Designing a minibinder against a pullulanase

How can a small protein grip a surface where bulky aromatic rings sit among charged groups, mostly on loops? Covering rings is generally favorable, but covering charges costs them their contact with water. This is the problem posed by a site on pullulanase from Celerinatantimonas. Nothing here is measured; every structure and outcome is predicted.

Target sequence: MKNVHFGLFLVGALLLAGCSSHPSMYATGSRVQIDRPIYLRGVFTWWDADEQYQLHPVSGQQGLWMTEVDLIADGRPYEWKIGDKDWHCGTDFGYKTDSSILKVGQKRVVDACAEFNSIKFIPKTDGTYQFFLDLREQEPVVYIRKKD

Starting binder: SLKALAEFLTKEIKEYFRRRVKKAGIPPVQVRFPSKLHLGKYKSLEEVAETMTKVVEELEEELGLALERKRRKARRRR

The binder meets the target with two helices and the long loop between them. Each candidate makes substitutions in the best binder so far, called the reference, and is compared with it. The starting binder is the first reference.

Problem: With asparagine in place of Lys14, tyrosine in place of Leu39 and glycine in place of Glu62, is predicted binding better or worse?

Solution: Far worse, by prediction. In the first helix, position 14 loses a salt bridge to target Asp48 and a hydrogen bond to the backbone of target Trp46. Loop position 39 leaves target Phe116, and position 62, in the second helix, loses its salt bridge to target Arg76. Any of these losses could contribute.

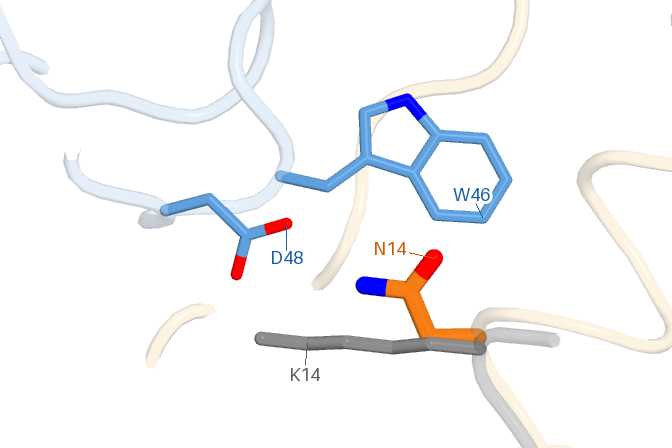
Asparagine in place of Lys14 beside target Trp46 and Asp48, with the old side chain gray, the new one orange and target residues blue. Here and below, any dashes link polar atoms that lie close in one sampled model; the text follows the consensus of the predictions, so the two can differ.

Problem: If the binder carried glutamine in place of Arg18, would modelled binding strengthen?

Solution: No, it is expected to weaken. This first-helix position still lies against target Trp46, but loses its salt bridge to target Asp48 and its hydrogen bond to the backbone of target Thr45. Neutral glutamine probably makes a poorer partner for the aspartate.

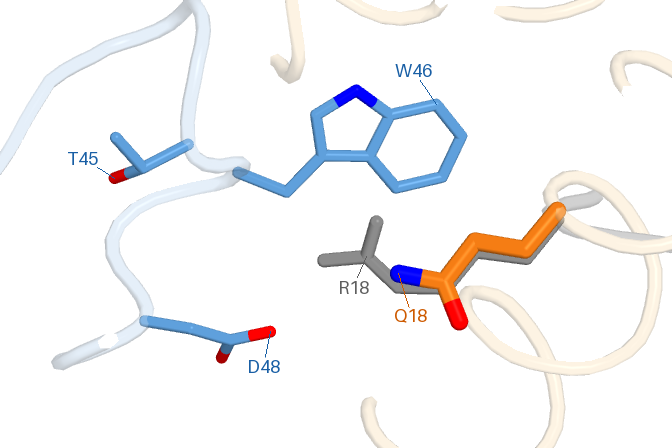
Glutamine in place of Arg18, with target Thr45, Trp46 and Asp48.

Problem: What happens with isoleucine in place of Phe17, tyrosine in place of Phe33 and tryptophan in place of Glu62?

Solution: Predicted binding deteriorates. First-helix position 17 still touches target Trp46, and loop position 33 keeps its contacts while adding a backbone hydrogen bond to target Trp47. The new tryptophan rests against target Arg76 but cannot pair with its charge, one plausible cost among these changes.

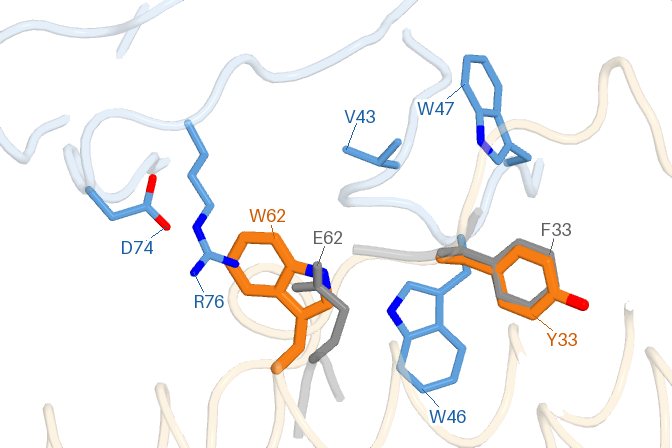
Tyrosine in place of Phe33 and tryptophan in place of Glu62, with target Val43, Trp46, Trp47 and Arg76.

Problem: Is predicted binding lost with arginine in place of Lys14, leucine in place of Arg18 and glutamine in place of Leu65?

Solution: Yes, it is computed to decline sharply. Arg14 preserves the lysine's contacts, and Gln65 in the second helix gains a hydrogen bond to target Arg76. Leu18, however, loses the same polar links that glutamine loses there, making it the likeliest cause.

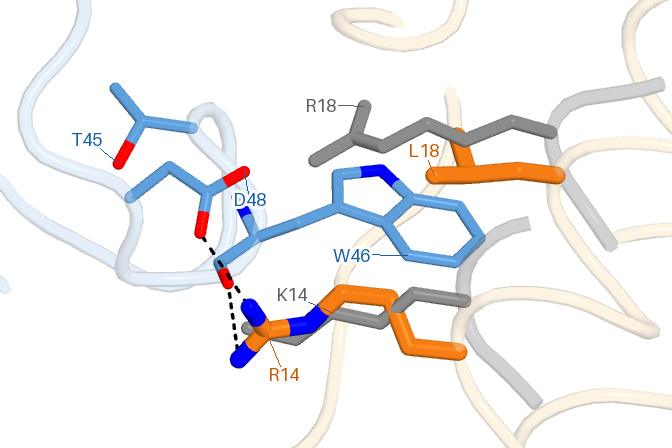
Arginine in place of Lys14 and leucine in place of Arg18, with target Thr45, Trp46 and Asp48.

Problem: Do glycine in place of Pro27, tyrosine in place of Leu37 and leucine in place of Glu62 leave modelled binding better or worse?

Solution: Much worse, in the model. Loop position 27 lets go of target Ile72, and Leu62 only grazes target Arg76, with no salt bridge. Loop position 37 has no steady contact before or after. Glycine may also loosen a loop that proline stiffens.

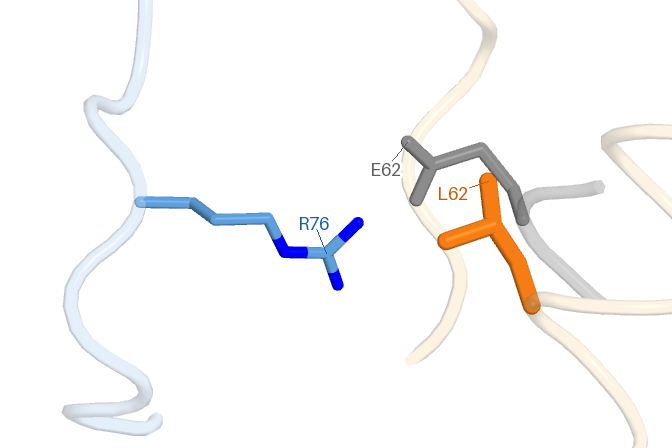
Leucine in place of Glu62, with target Arg76.

Problem: Would tyrosine in place of Leu37, on its own, strengthen predicted binding?

Solution: No, it is expected to stay about the same, and the reference stands. Neither side chain holds on to the target, and polar contacts gained elsewhere bring no clear benefit. The previous candidate's decline therefore probably stems from positions 27 or 62, or both.

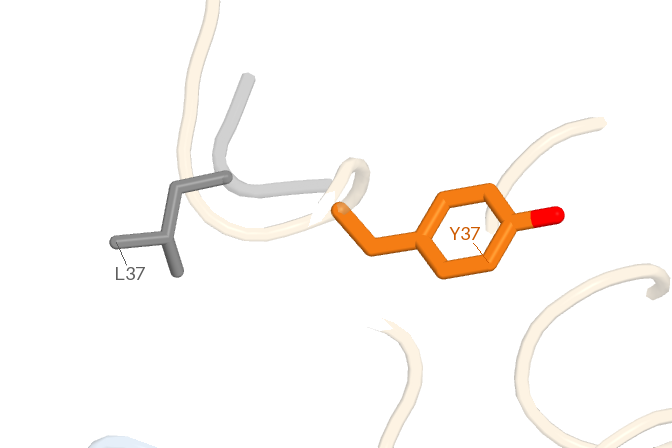
Tyrosine in place of Leu37, with the old binder laid onto the new pose and no target residue near enough to draw.

Problem: What follows from threonine in place of Val29, arginine in place of Leu39 and isoleucine in place of Val48?

Solution: Predicted binding improves, and this candidate becomes the reference. In the loop, Val29 touches target Phe44, Leu71 and Ile72, whereas threonine touches target Phe44 and Tyr53 and hydrogen-bonds to the backbone of target Asp70. Arg39 keeps the contact with target Phe116, and second-helix position 48 stays off the interface. A valine-sized residue with a hydroxyl may suit this partly polar spot, but the credit cannot be divided.

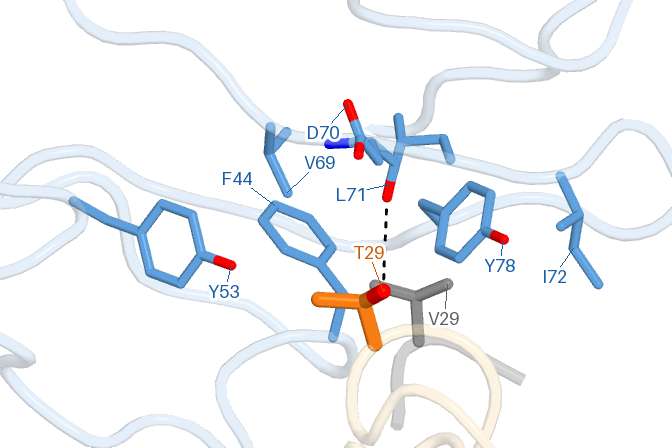
Threonine in place of Val29, with target Phe44, Tyr53, Asp70, Leu71 and Ile72.

Problem: Is modelled binding lost with alanine in place of Leu37?

Solution: No, a gain is predicted, and the alanine joins the reference. Position 37 still has no steady contact, so the cause is unclear. Nearby, binder Ser35 gains a hydrogen bond to target Trp47, perhaps because the loop settles differently. Binder Thr29 loses its bond to target Asp70, which suggests that bond is dispensable.

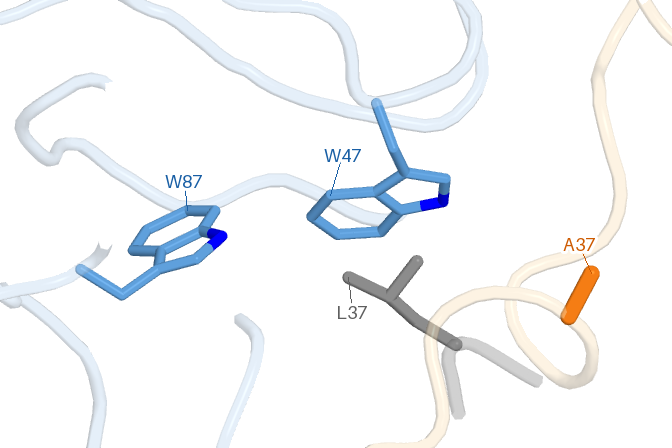
Alanine in place of Leu37, with target Trp47 and Trp87.

Problem: With histidine in place of Arg18, valine in place of Ser35 and glutamate in place of Leu65, is predicted binding better or worse?

Solution: Worse, as computed. His18 loses the salt bridge to target Asp48. Valine still touches target Trp47 but, lacking a hydroxyl, gives up hydrogen bonds to it and to target Glu79. A new salt bridge from Glu65 to target Arg76 apparently cannot compensate.

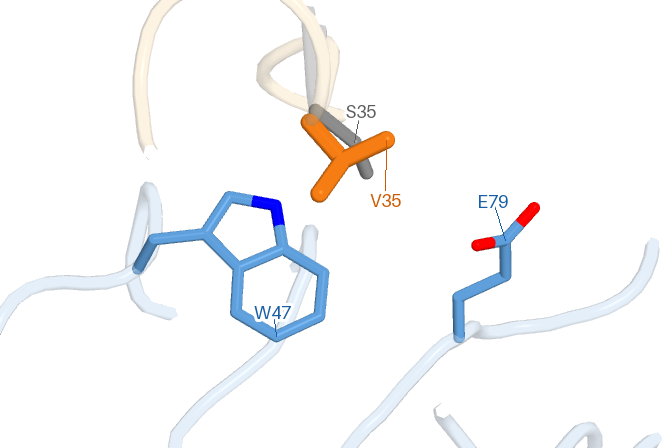
Valine in place of Ser35 beside target Trp47 and Glu79, with the old binder laid onto the new pose.

Problem: If the binder carried leucine in place of Glu62 as its only new substitution, would computed binding strengthen?

Solution: No, it is predicted to weaken. Leucine lies against target Arg76 without the salt bridge. Binder Glu61 pairs with that arginine instead, yet the candidate still falls behind, so the placement of the negative charge seems to matter.

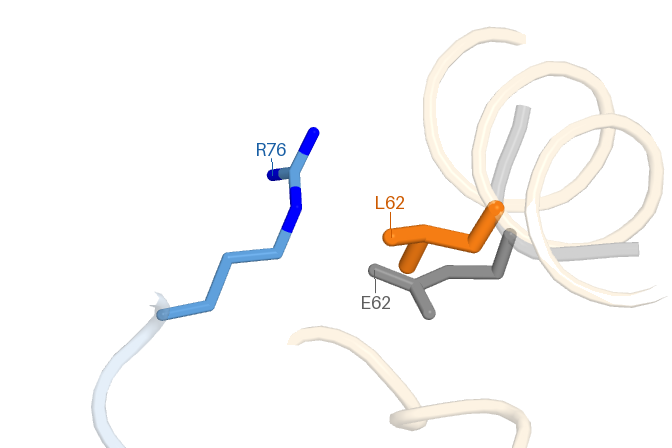
Leucine in place of Glu62, next to target Arg76.

Problem: What happens with lysine in place of Arg18, asparagine in place of Arg32 and proline in place of His38?

Solution: Modelled binding deteriorates greatly. Lysine keeps the contacts of position 18. In the loop, the shorter Asn32 still touches target Val43 and Tyr78, but loses the salt bridge to target Asp74 and hydrogen bonds to the backbone of target Arg76 and Pro77. Pro38 retains target Trp47 but loses target Trp87. The loop substitutions are the likelier causes.

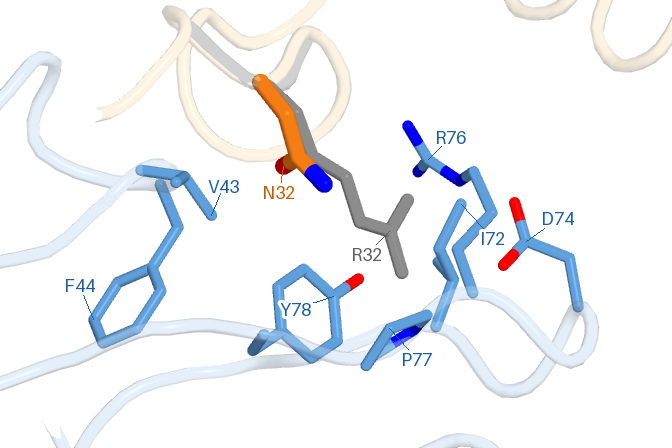
Asparagine in place of Arg32, with target Val43, Asp74, Arg76, Pro77 and Tyr78.

Problem: Is predicted binding lost with alanine in place of Val31?

Solution: Yes, it is expected to fall steeply. This loop residue keeps its backbone hydrogen bond to target Trp46 but no longer nestles against it, and binder Val21 and Pro28 lose their contacts with it too. Valine's branched side chain probably helps seat the ring between helix and loop.

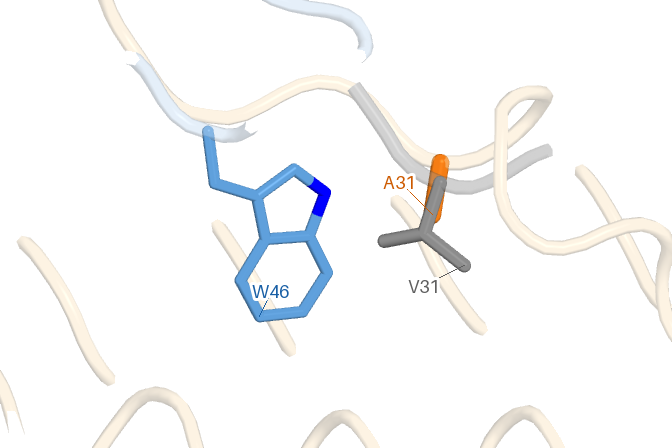
Alanine in place of Val31, with target Trp46.

Problem: Does glycine in place of Val31 leave modelled binding better or worse?

Solution: Far worse than the reference, by prediction. Glycine only brushes target Val43, Phe44 and Trp46, and even the backbone hydrogen bond goes. Together with alanine, this points to a need for nonpolar bulk here.

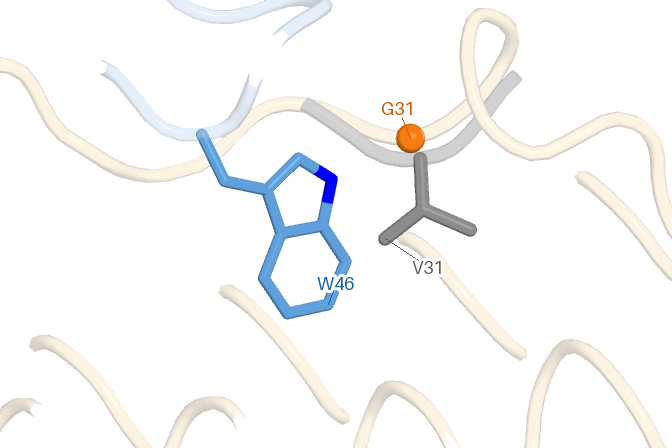
Glycine in place of Val31, with target Trp46.

Problem: Would tryptophan in place of Phe17, isoleucine in place of Pro34 and glutamine in place of Glu62 strengthen predicted binding?

Solution: No, it is computed to weaken greatly. Position 17 still meets target Trp46, and loop position 34 stays at the fringe of the interface. Gln62 touches target Arg76 without a salt bridge, and binder Ser35 loses its bond to target Trp47. Lost charge, a larger ring and a freer loop could all contribute.

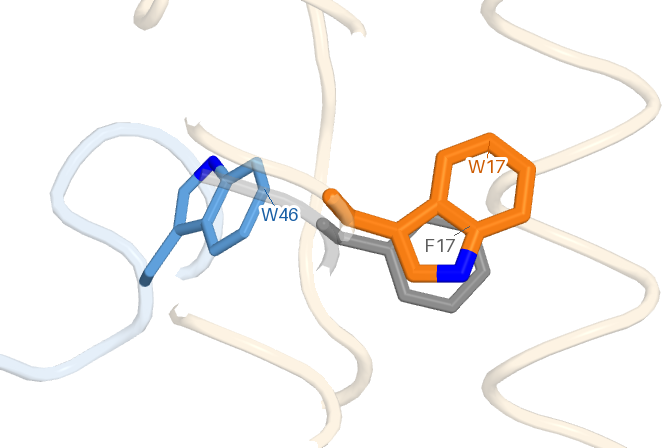
Tryptophan in place of Phe17, with target Trp46.

Problem: What happens when the binder carries glutamine in place of Glu12?

Solution: Predicted binding stays about level, and the reference is unchanged. Neither residue at this first-helix position makes lasting contact with the target, so its charge seems to matter little.

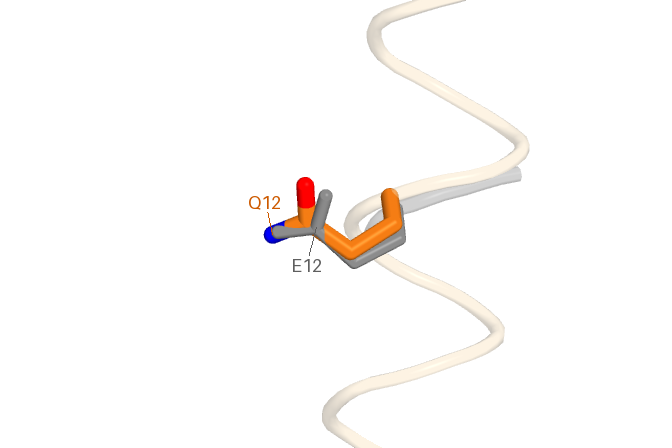
Glutamine in place of Glu12, with no target residue near enough to draw.

Problem: Is computed binding lost with phenylalanine in place of both Lys14 and Arg18, and alanine in place of Arg39?

Solution: Yes, a large decline is predicted, and the binder shifts on the target. Both new rings touch target Trp46, but both salt bridges to target Asp48 vanish, and Ala39 does not reach target Phe116. Aromatic contact appears unable to make up for these losses.

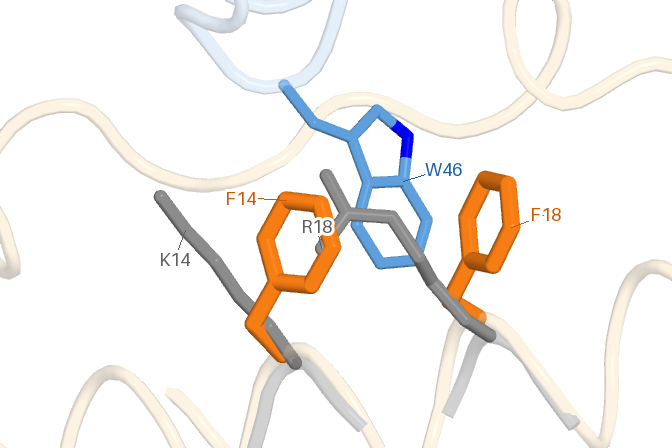
Phenylalanine in place of Lys14 and Arg18 beside target Trp46, with the old binder laid onto the new pose.

Problem: Does isoleucine in place of Thr29 leave predicted binding better or worse?

Solution: Much worse, in the model. The binder shifts, and position 29 trades its contacts with target Phe44 and Tyr53 for a backbone hydrogen bond to target Trp46. Binder Phe17 and Val21 come away from that tryptophan. Since valine and threonine both fit here, isoleucine is probably too large.

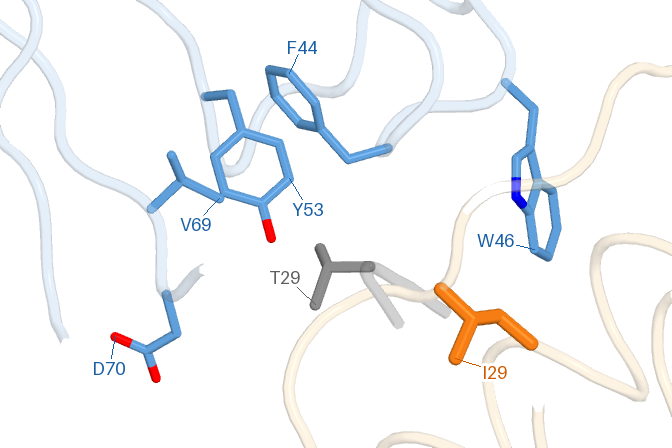
Isoleucine in place of Thr29, with target Phe44, Trp46, Tyr53 and Asp70.

The best design overall carries threonine in place of Val29, alanine in place of Leu37, arginine in place of Leu39 and isoleucine in place of Val48. It is predicted to bind far better than the starting binder, and its interface is modelled with confidence.

Final binder: SLKALAEFLTKEIKEYFRRRVKKAGIPPTQVRFPSKAHRGKYKSLEEIAETMTKVVEELEEELGLALERKRRKARRRR

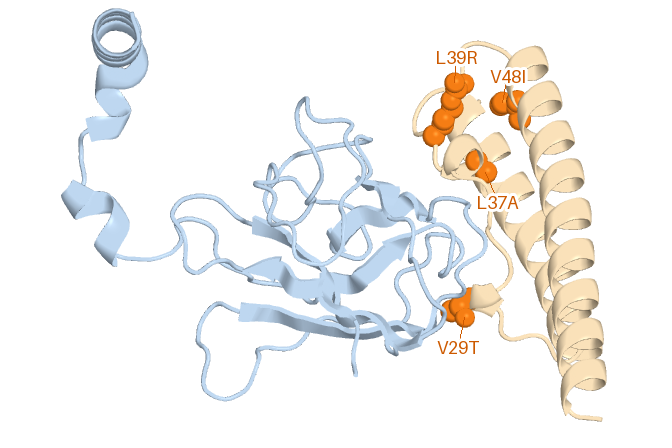
The final complex, with the target pale blue, the binder pale orange and side chains that differ from the start as orange spheres.

The predictions favor a binder that surrounds target Trp46 with nonpolar side chains, here Phe17, Val21, Val31 and Phe33, while its loop backbone hydrogen-bonds to target Val43 and Trp46. Around this core they favor matched charges: positive residues at binder positions 14 and 18 for target Asp48, a long arginine at 32 for target Asp74 and the nearby backbone, and glutamate at 62 for target Arg76.

Elsewhere in the binder's loop, they favor a compact residue such as threonine at 29 and a small alanine at 37. Less certainly, since these positions change only alongside others, they favor a hydroxyl at 35 for target Trp47 and Glu79, and a side chain at 39 long enough to reach target Phe116. They argue against shrinking Val31, enlarging position 29, or exchanging the salt bridges for neutral contacts, even when the new side chain still touches the target.